A binder for this site on the Psychrobacter pyocin activator PrtN family protein had to reconcile different kinds of chemistry. Helices and loops placed acidic and basic side chains close to hydrophobic ones, and covering such a surface costs energy wherever a polar group loses water without finding a partner.

Target sequence: MTDTNTESILIERYQYNPLIPLKLVADDYLPEIKWETLKERARKQDLPFPVVIGGSKNRSTYHVNVKSLARWIDKVSADADKDHLSMQA

Starting nanobody: QVQLVESGGGLVQVGGSLRLSCVVSGSIFNTATVGWYRQAPGKRREMVADIPRSGSTLYAGSVKGRFTISRDNAKKTSYLQMNNVKPEDTGVYYCRLLYWTAYWGQGTQVTVSS

Predicted complex (target, then binder):
Amino acid sequence: MTDTNTESILIERYQYNPLIPLKLVADDYLPEIKWETLKERARKQDLPFPVVIGGSKNRSTYHVNVKSLARWIDKVSADADKDHLSMQA
Amino acid sequence: QVQLVESGGGLVQVGGSLRLSCVVSGSIFNTATVGWYRQAPGKRREMVADIPRSGSTLYAGSVKGRFTISRDNAKKTSYLQMNNVKPEDTGVYYCRLLYWTAYWGQGTQVTVSS
């Protein structure tokens, strides 16, 4: 399930592009991680969101679906909120 | 150990202005993306504004042009300047840090009176 508010906000930030270069996502949300390390983590599916890997021959491309990014942001924020505030209901 | 403390909430008249602050203990502030959220009574908490370390700000459509998010990394503080407030801006405002995981403050109440 996707939070429409977060997805709507993120798609505007990334100029209405549903697939965002991994480097741009990381500059915003996972700074201080070297690009080579980000690529390695992406290939191992060891990032908090799925990465679409494409390209040809010796040139791989790495993109993040804006919907997947929004889901991660909402999930990790909701999980932290539950730990911080025991119950909301 | 990370603690976030929001302040600056209170009563404000429609059309007025208010500045919220979020002071963070810990160096994680310098890498984290700061988000401001609000929760009106009976509604879900929603993102209002977002500012990553790069400073590339982001706003919900309902506050665009009226609210300004900023950060001062030296003071480990984020600000939310609320201008031209409306009754629908009433709620508890929370700051959130995000870097792999998230951290929340306890919130500050903003009440817009007519």

Numbering runs sequentially along each chain, without an antibody scheme. Every structure here was modeled, so each effect on binding should be read as a prediction.

At the start, the nanobody's CDR1 and CDR2 met the target's polar face around Arg13, Asp28 and Glu32, while CDR3 covered more hydrophobic ground. The framework also took part, with Arg45 and Lys64 pairing with target Asp81 and Glu12. Each mutant was made from the best design so far, called the template.

Introduced into the template, P52D/W100F produced a large predicted loss in binding. Pro52 in CDR2 had rested against target Arg13 and Asp28, and Trp100 in CDR3 against target Leu30, Ile33, Arg41, Leu47 and Pro48. The mutant could not be placed reliably. An acid near Asp28 or a smaller ring at the hydrophobic patch could have been responsible.

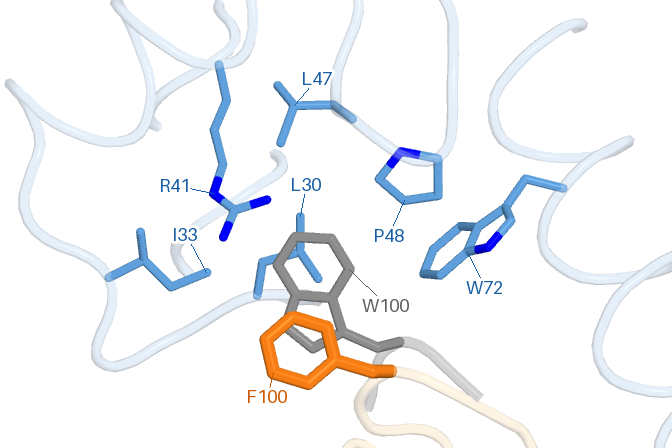
W100F overlaid on the template pose, old side chain gray and new orange, with target residues including Leu30, Ile33 and Leu47 in blue. Dashes in these pictures mark polar contacts in a single prediction; the description keeps to bonds found in a majority of the models.

Once T33L/Y99D was introduced, the modeled interaction weakened sharply. Thr33 in CDR1 had hydrogen-bonded to the backbone of target Asp28 and touched Tyr29. Tyr99 in CDR3 had covered target Leu30 and Pro31, bonding to the latter's backbone. No dependable complex emerged, perhaps because leucine lacks a hydroxyl or because aspartate suits nonpolar neighbors poorly.

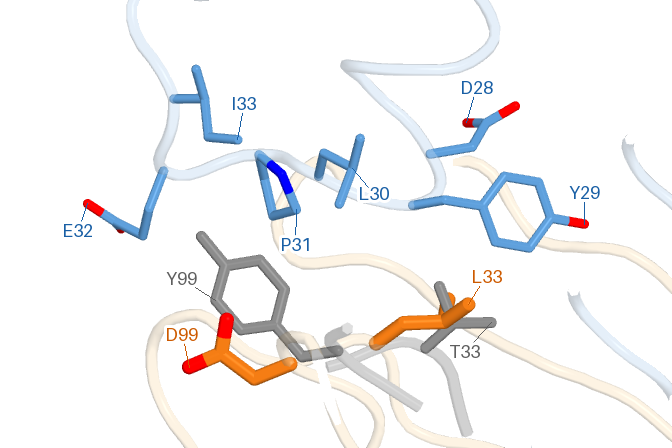
T33L/Y99D beside target Asp28, Tyr29, Leu30 and Pro31.

The computed verdict on W100L was strongly unfavorable. The binding geometry became uncertain, and here a single substitution was responsible. Leucine is hydrophobic too, so the patch around target Leu30 and Leu47 probably needed the breadth of tryptophan's indole ring.

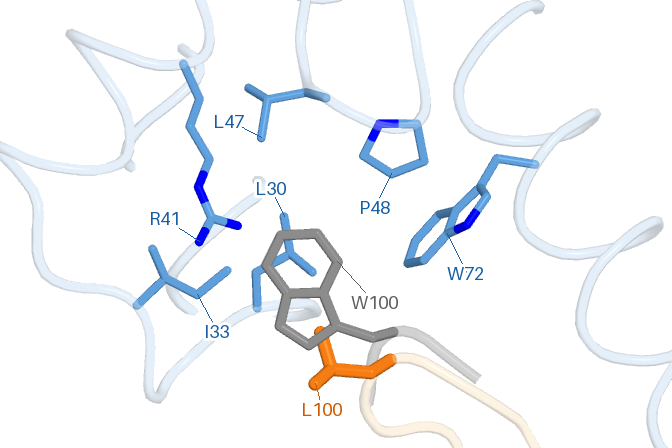
W100L among target Leu30, Ile33, Arg41, Leu47 and Pro48.

Set against the template, T33D/D50F was predicted to be a far weaker binder. Asp50 in CDR2 had formed a salt bridge with target Arg13 and a hydrogen bond with Tyr29, and phenylalanine can form neither. The new aspartate at 33 may also have repelled target Asp28, but the model was too uncertain to show this.

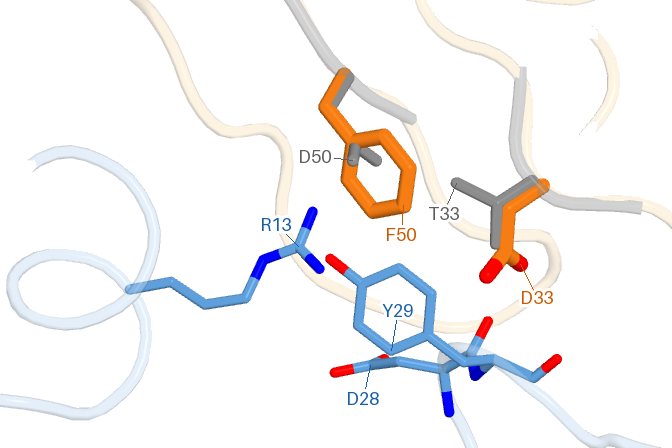
T33D/D50F overlaid on the template pose, with target Arg13, Asp28 and Tyr29.

For S56R, predicted binding improved. Ser56 in CDR2 had hydrogen-bonded to target Arg13 through its own backbone. Arginine kept that bond and added a salt bridge to target Asp28, the likely source of the gain. Elsewhere, the binder's Ala102 settled against target Val76. This mutant became the template.

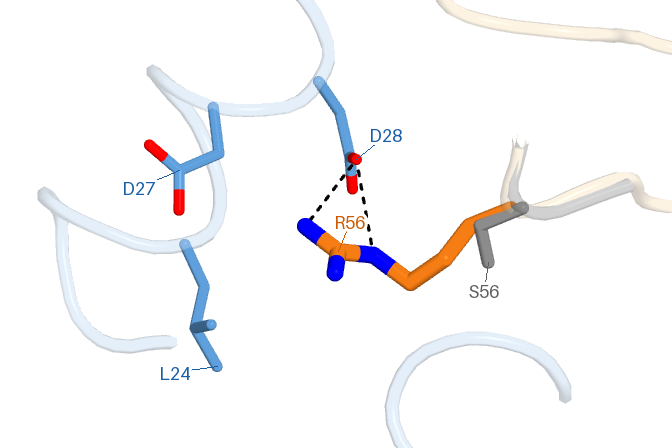
S56R near target Leu24, Asp27 and Asp28.

In the models, R53G/R56L performed far worse than the template. Arg53 in CDR2 had lain against target Glu32 and paired with its charge, while Arg56 had paired with target Asp28. Stripping both positive charges from a loop facing acids plausibly explained why no convincing complex formed.

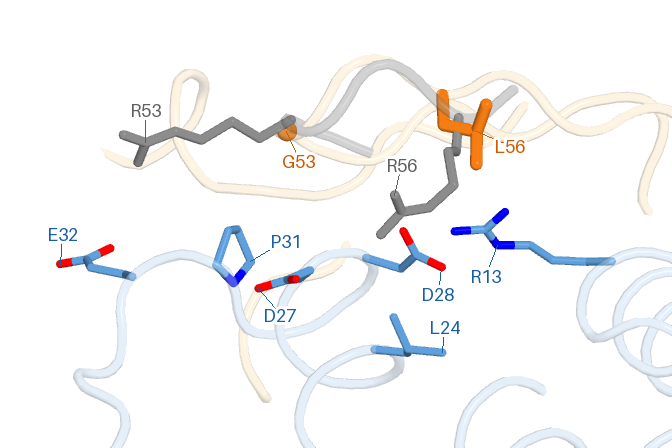
R53G/R56L near target Arg13, Asp28 and Glu32.

Introduced into the template, Y59F/Y99R caused a large drop in computed binding. Position 59 in CDR2 only grazed target Ile9, before and after. Arg99 gave up tyrosine's contacts with target Leu30 and Pro31 and paired with Glu32, while the binder's Arg53 lost its own bridge to that glutamate. The mutant seemed to have sacrificed packing merely to move a salt bridge.

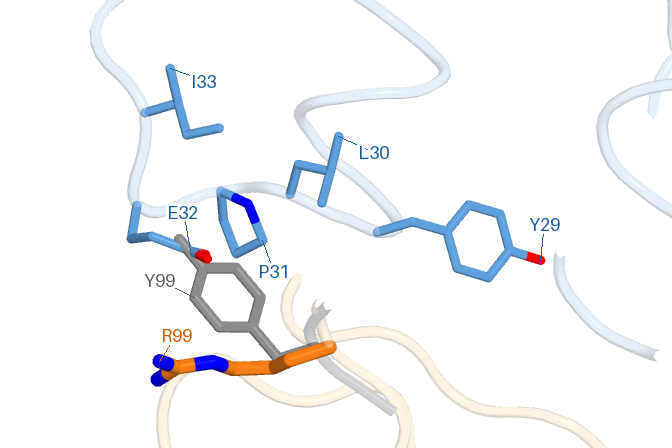
Y99R beside target Leu30, Pro31 and Glu32.

With R53K/L98I in place, the predicted interaction weakened greatly. Leu98 in CDR3 had nestled against target Tyr29, Trp72 and Ile73, where isoleucine's branch near the backbone might fit differently. Lysine preserved the charge that had faced target Glu32. With no trustworthy structure, the effects of these conservative substitutions could not be separated.

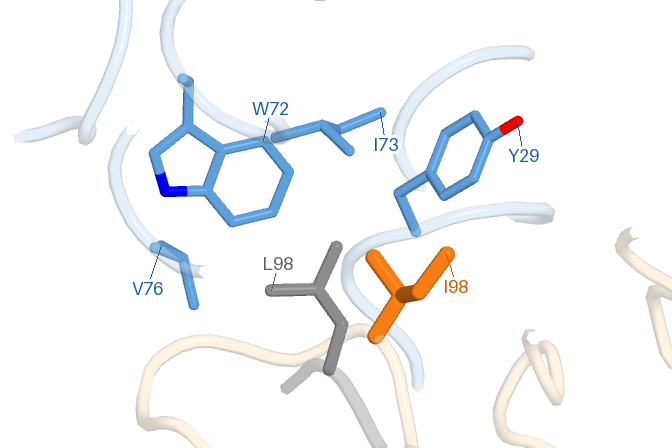
L98I among target Tyr29, Trp72, Ile73 and Val76.

Y59W/Y99M was modeled as highly unfavorable, and its placement was unresolved. Tryptophan added bulk at the edge of the interface near target Ile9, while methionine replaced the ring that had covered target Pro31. Aromatic rings stack well on proline, which may have mattered here.

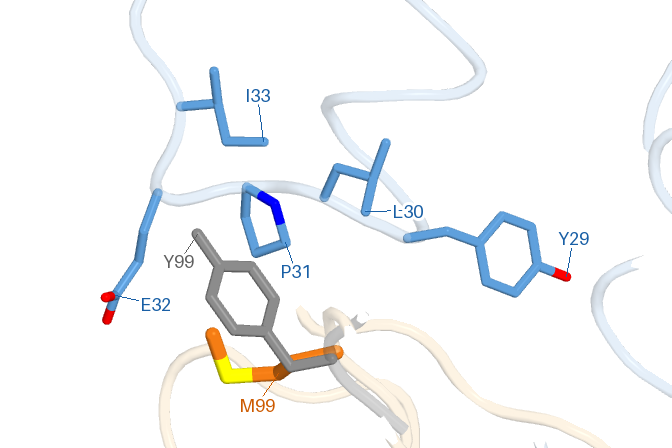
Y99M beside target Leu30, Pro31 and Glu32.

Compared with the template, T33L/P52K was a much weaker binder in the prediction, with no settled orientation. Leucine again removed the hydroxyl facing the target's Asp28 backbone. Lysine might have paired with Asp28, but it also brought length and positive charge close to target Arg13.

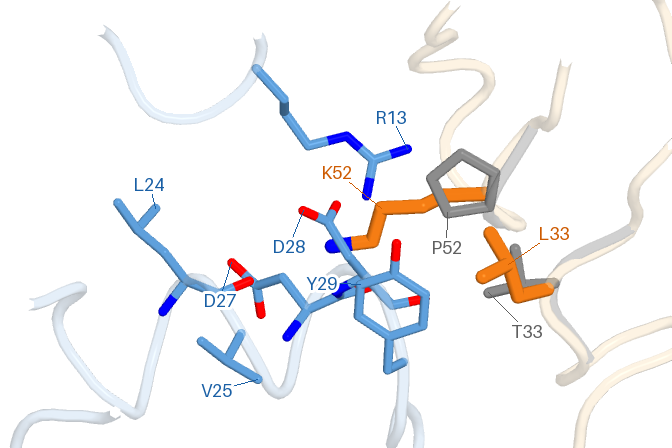
T33L/P52K overlaid on the template pose, with target Arg13, Asp28 and Tyr29.

For T31N/P52S, modeled binding improved. Thr31 in CDR1 had simply touched target Glu32, whereas asparagine hydrogen-bonded to its backbone and lay against Pro31. Ser52 stayed against target Asp28 but left Arg13. The binder's Arg53 switched its salt bridge from target Glu32 to Asp27 and bonded to the Leu30 backbone, and its Asp50 packed against target Tyr29. These gains apparently outweighed the lost contacts of Ser54 with target Asp28 and Leu98 with target Ile73. Neither substitution could be credited alone, and both entered the template.

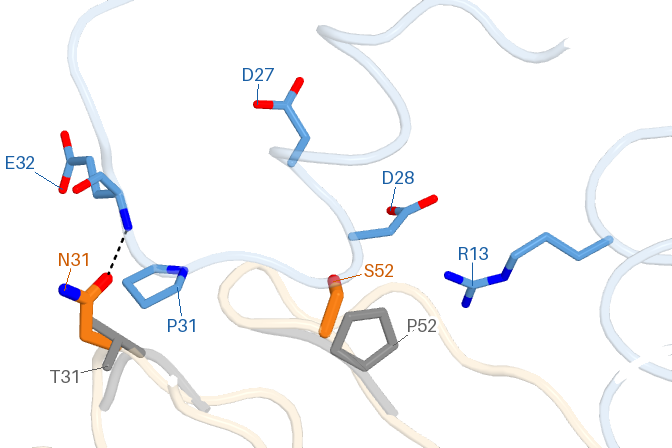
T31N/P52S near target Asp28, Pro31 and Glu32.

Against the target, T33N/D50F was predicted to perform far worse than the template. No credible arrangement was found. Asparagine kept position 33 polar, though with a different shape, but phenylalanine again removed the binder's acidic partner for target Arg13 and Tyr29.

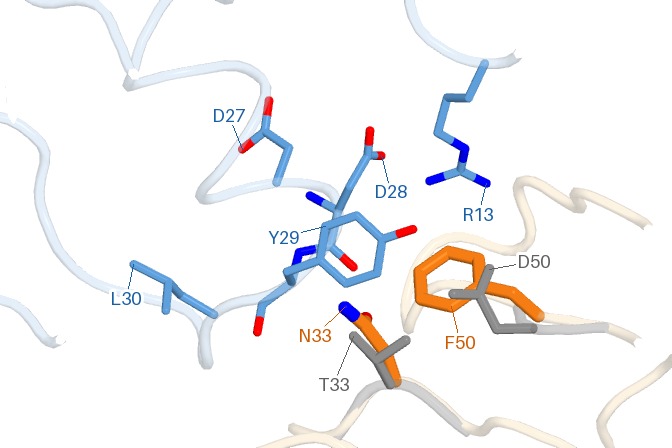
T33N/D50F overlaid on the template pose, with target Arg13, Asp28 and Tyr29.

Introducing N31A/D50N brought a large predicted loss, leaving the complex ill defined. Alanine could not make asparagine's bond to the backbone of target Glu32. Asn50 kept aspartate's shape without its charge, consistent with a need for the salt bridge to target Arg13, although either substitution could have contributed.

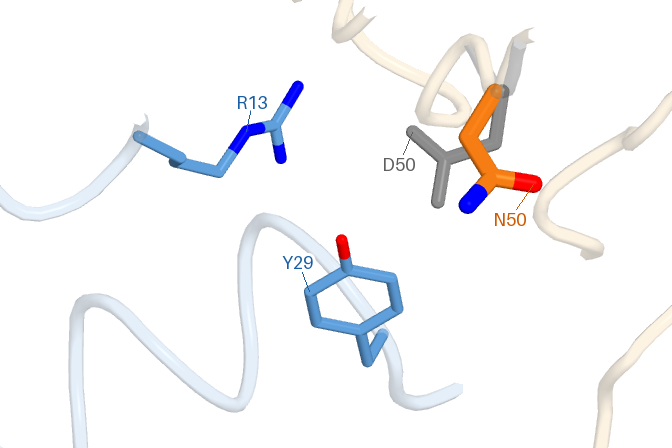
D50N overlaid on the template pose, with target Arg13 and Tyr29.

Once R56Q was introduced, the computed interaction weakened markedly. Arg56 had paired with target Asp28 despite lying near the like charge of Arg13. Neutral glutamine could not form that bridge, and the pose became unreliable. Yet serine had served in an earlier template without it, so the lost charge was probably only part of the explanation.

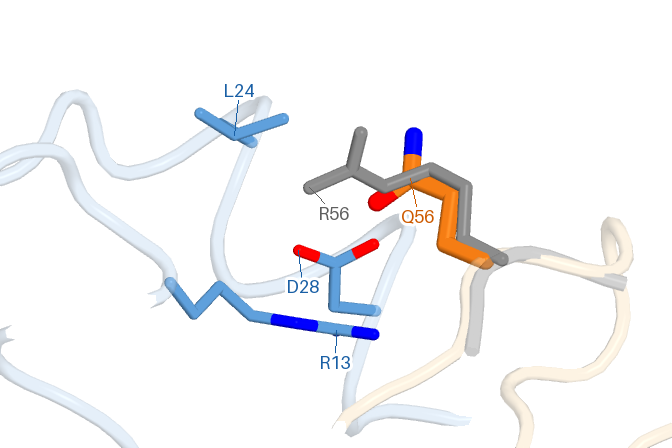
R56Q overlaid on the template pose, with target Arg13, Leu24 and Asp28.

The prediction for S52N/A102S was strongly unfavorable and offered no firm structure. Asparagine may have crowded the space beside target Asp28, where compact proline and serine had fitted. Serine at 102 in CDR3 also added a hydroxyl where alanine had met nonpolar target Val76.

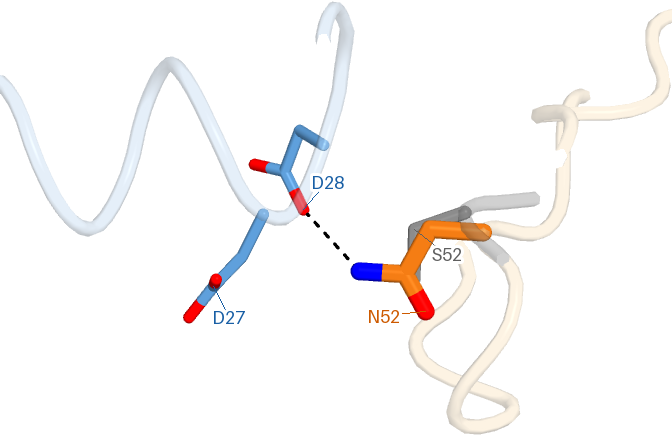
S52N beside target Asp27 and Asp28.

Set against the template, R56E was expected to bind far more weakly. Glutamate might have attracted target Arg13, but it turned the binder's partner for Asp28 into a like charge. The model could not locate the binder with confidence, suggesting that Asp28 was the more important neighbor.

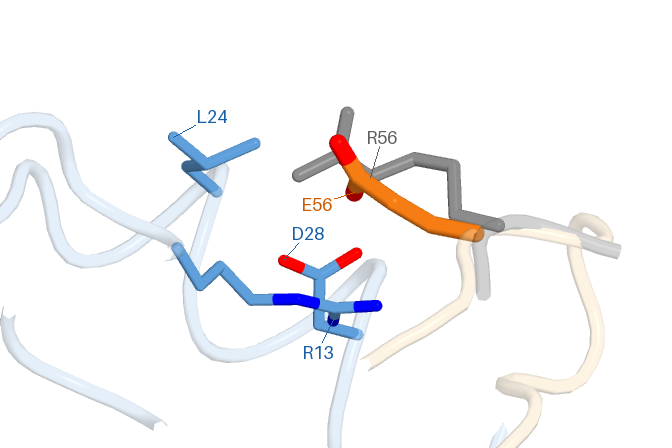
R56E overlaid on the template pose, with target Arg13, Leu24 and Asp28.

For R53K/L58V, predicted binding improved. Arg53 had bonded to the backbone of target Ala26 and Leu30, paired with Asp27 and touched Pro31 and Glu32. Lysine gave up the salt bridge and packing, but hydrogen-bonded to the backbone of Ala26, Asp27 and Leu30, an arrangement suited to its ammonium group. Val58 in CDR2 kept leucine's contacts with target Ile9 and Arg13, while Arg56 lost its backbone bond to that arginine. The contacts did not clearly explain the gain. Both substitutions were kept, showing that R53K's earlier result had depended on L98I or on the older template.

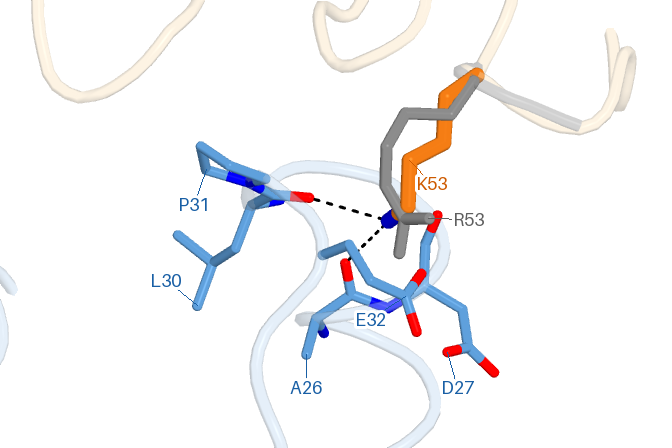
R53K beside target Ala26, Asp27 and Leu30.

This mutant was the best design overall, carrying T31N/P52S/R53K/S56R/L58V. It was predicted to bind far better than the starting nanobody, with a confidently modeled interface.

Final nanobody: QVQLVESGGGLVQVGGSLRLSCVVSGSIFNNATVGWYRQAPGKRREMVADISKSGRTVYAGSVKGRFTISRDNAKKTSYLQMNNVKPEDTGVYYCRLLYWTAYWGQGTQVTVSS

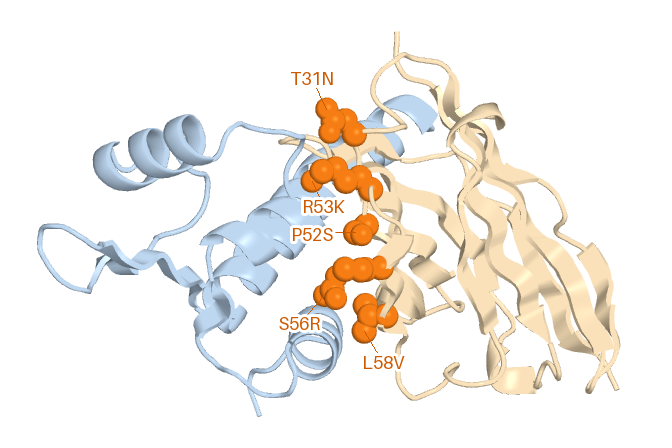
The final complex, target pale blue and binder pale orange, with side chains that differ from the start as orange spheres.

The predictions favored a binder with opposite charges placed precisely: Asp50 facing target Arg13, and Arg56 facing target Asp28. They also favored hydrogen-bond donors at binder positions 31, 33 and 53 (asparagine, threonine and lysine) along the target backbone from Ala26 to Glu32, with compact serine at 52. The hydrophobic ground was best served by Trp100 over target Leu30 and Leu47, Tyr99 on Pro31, Leu98 on Trp72, Ala102 on Val76 and Val58 on Ile9. Framework Arg45, Met47, Lys64 and Trp104 remained in contact but were never varied.

The clearest things to avoid in the models, each tested alone, were leucine in place of Trp100 and glutamine or glutamate in place of Arg56. Replacing Thr33, Asp50 or Tyr99, or putting a charged or larger residue at 52, was also disfavored, although that evidence came only from paired substitutions.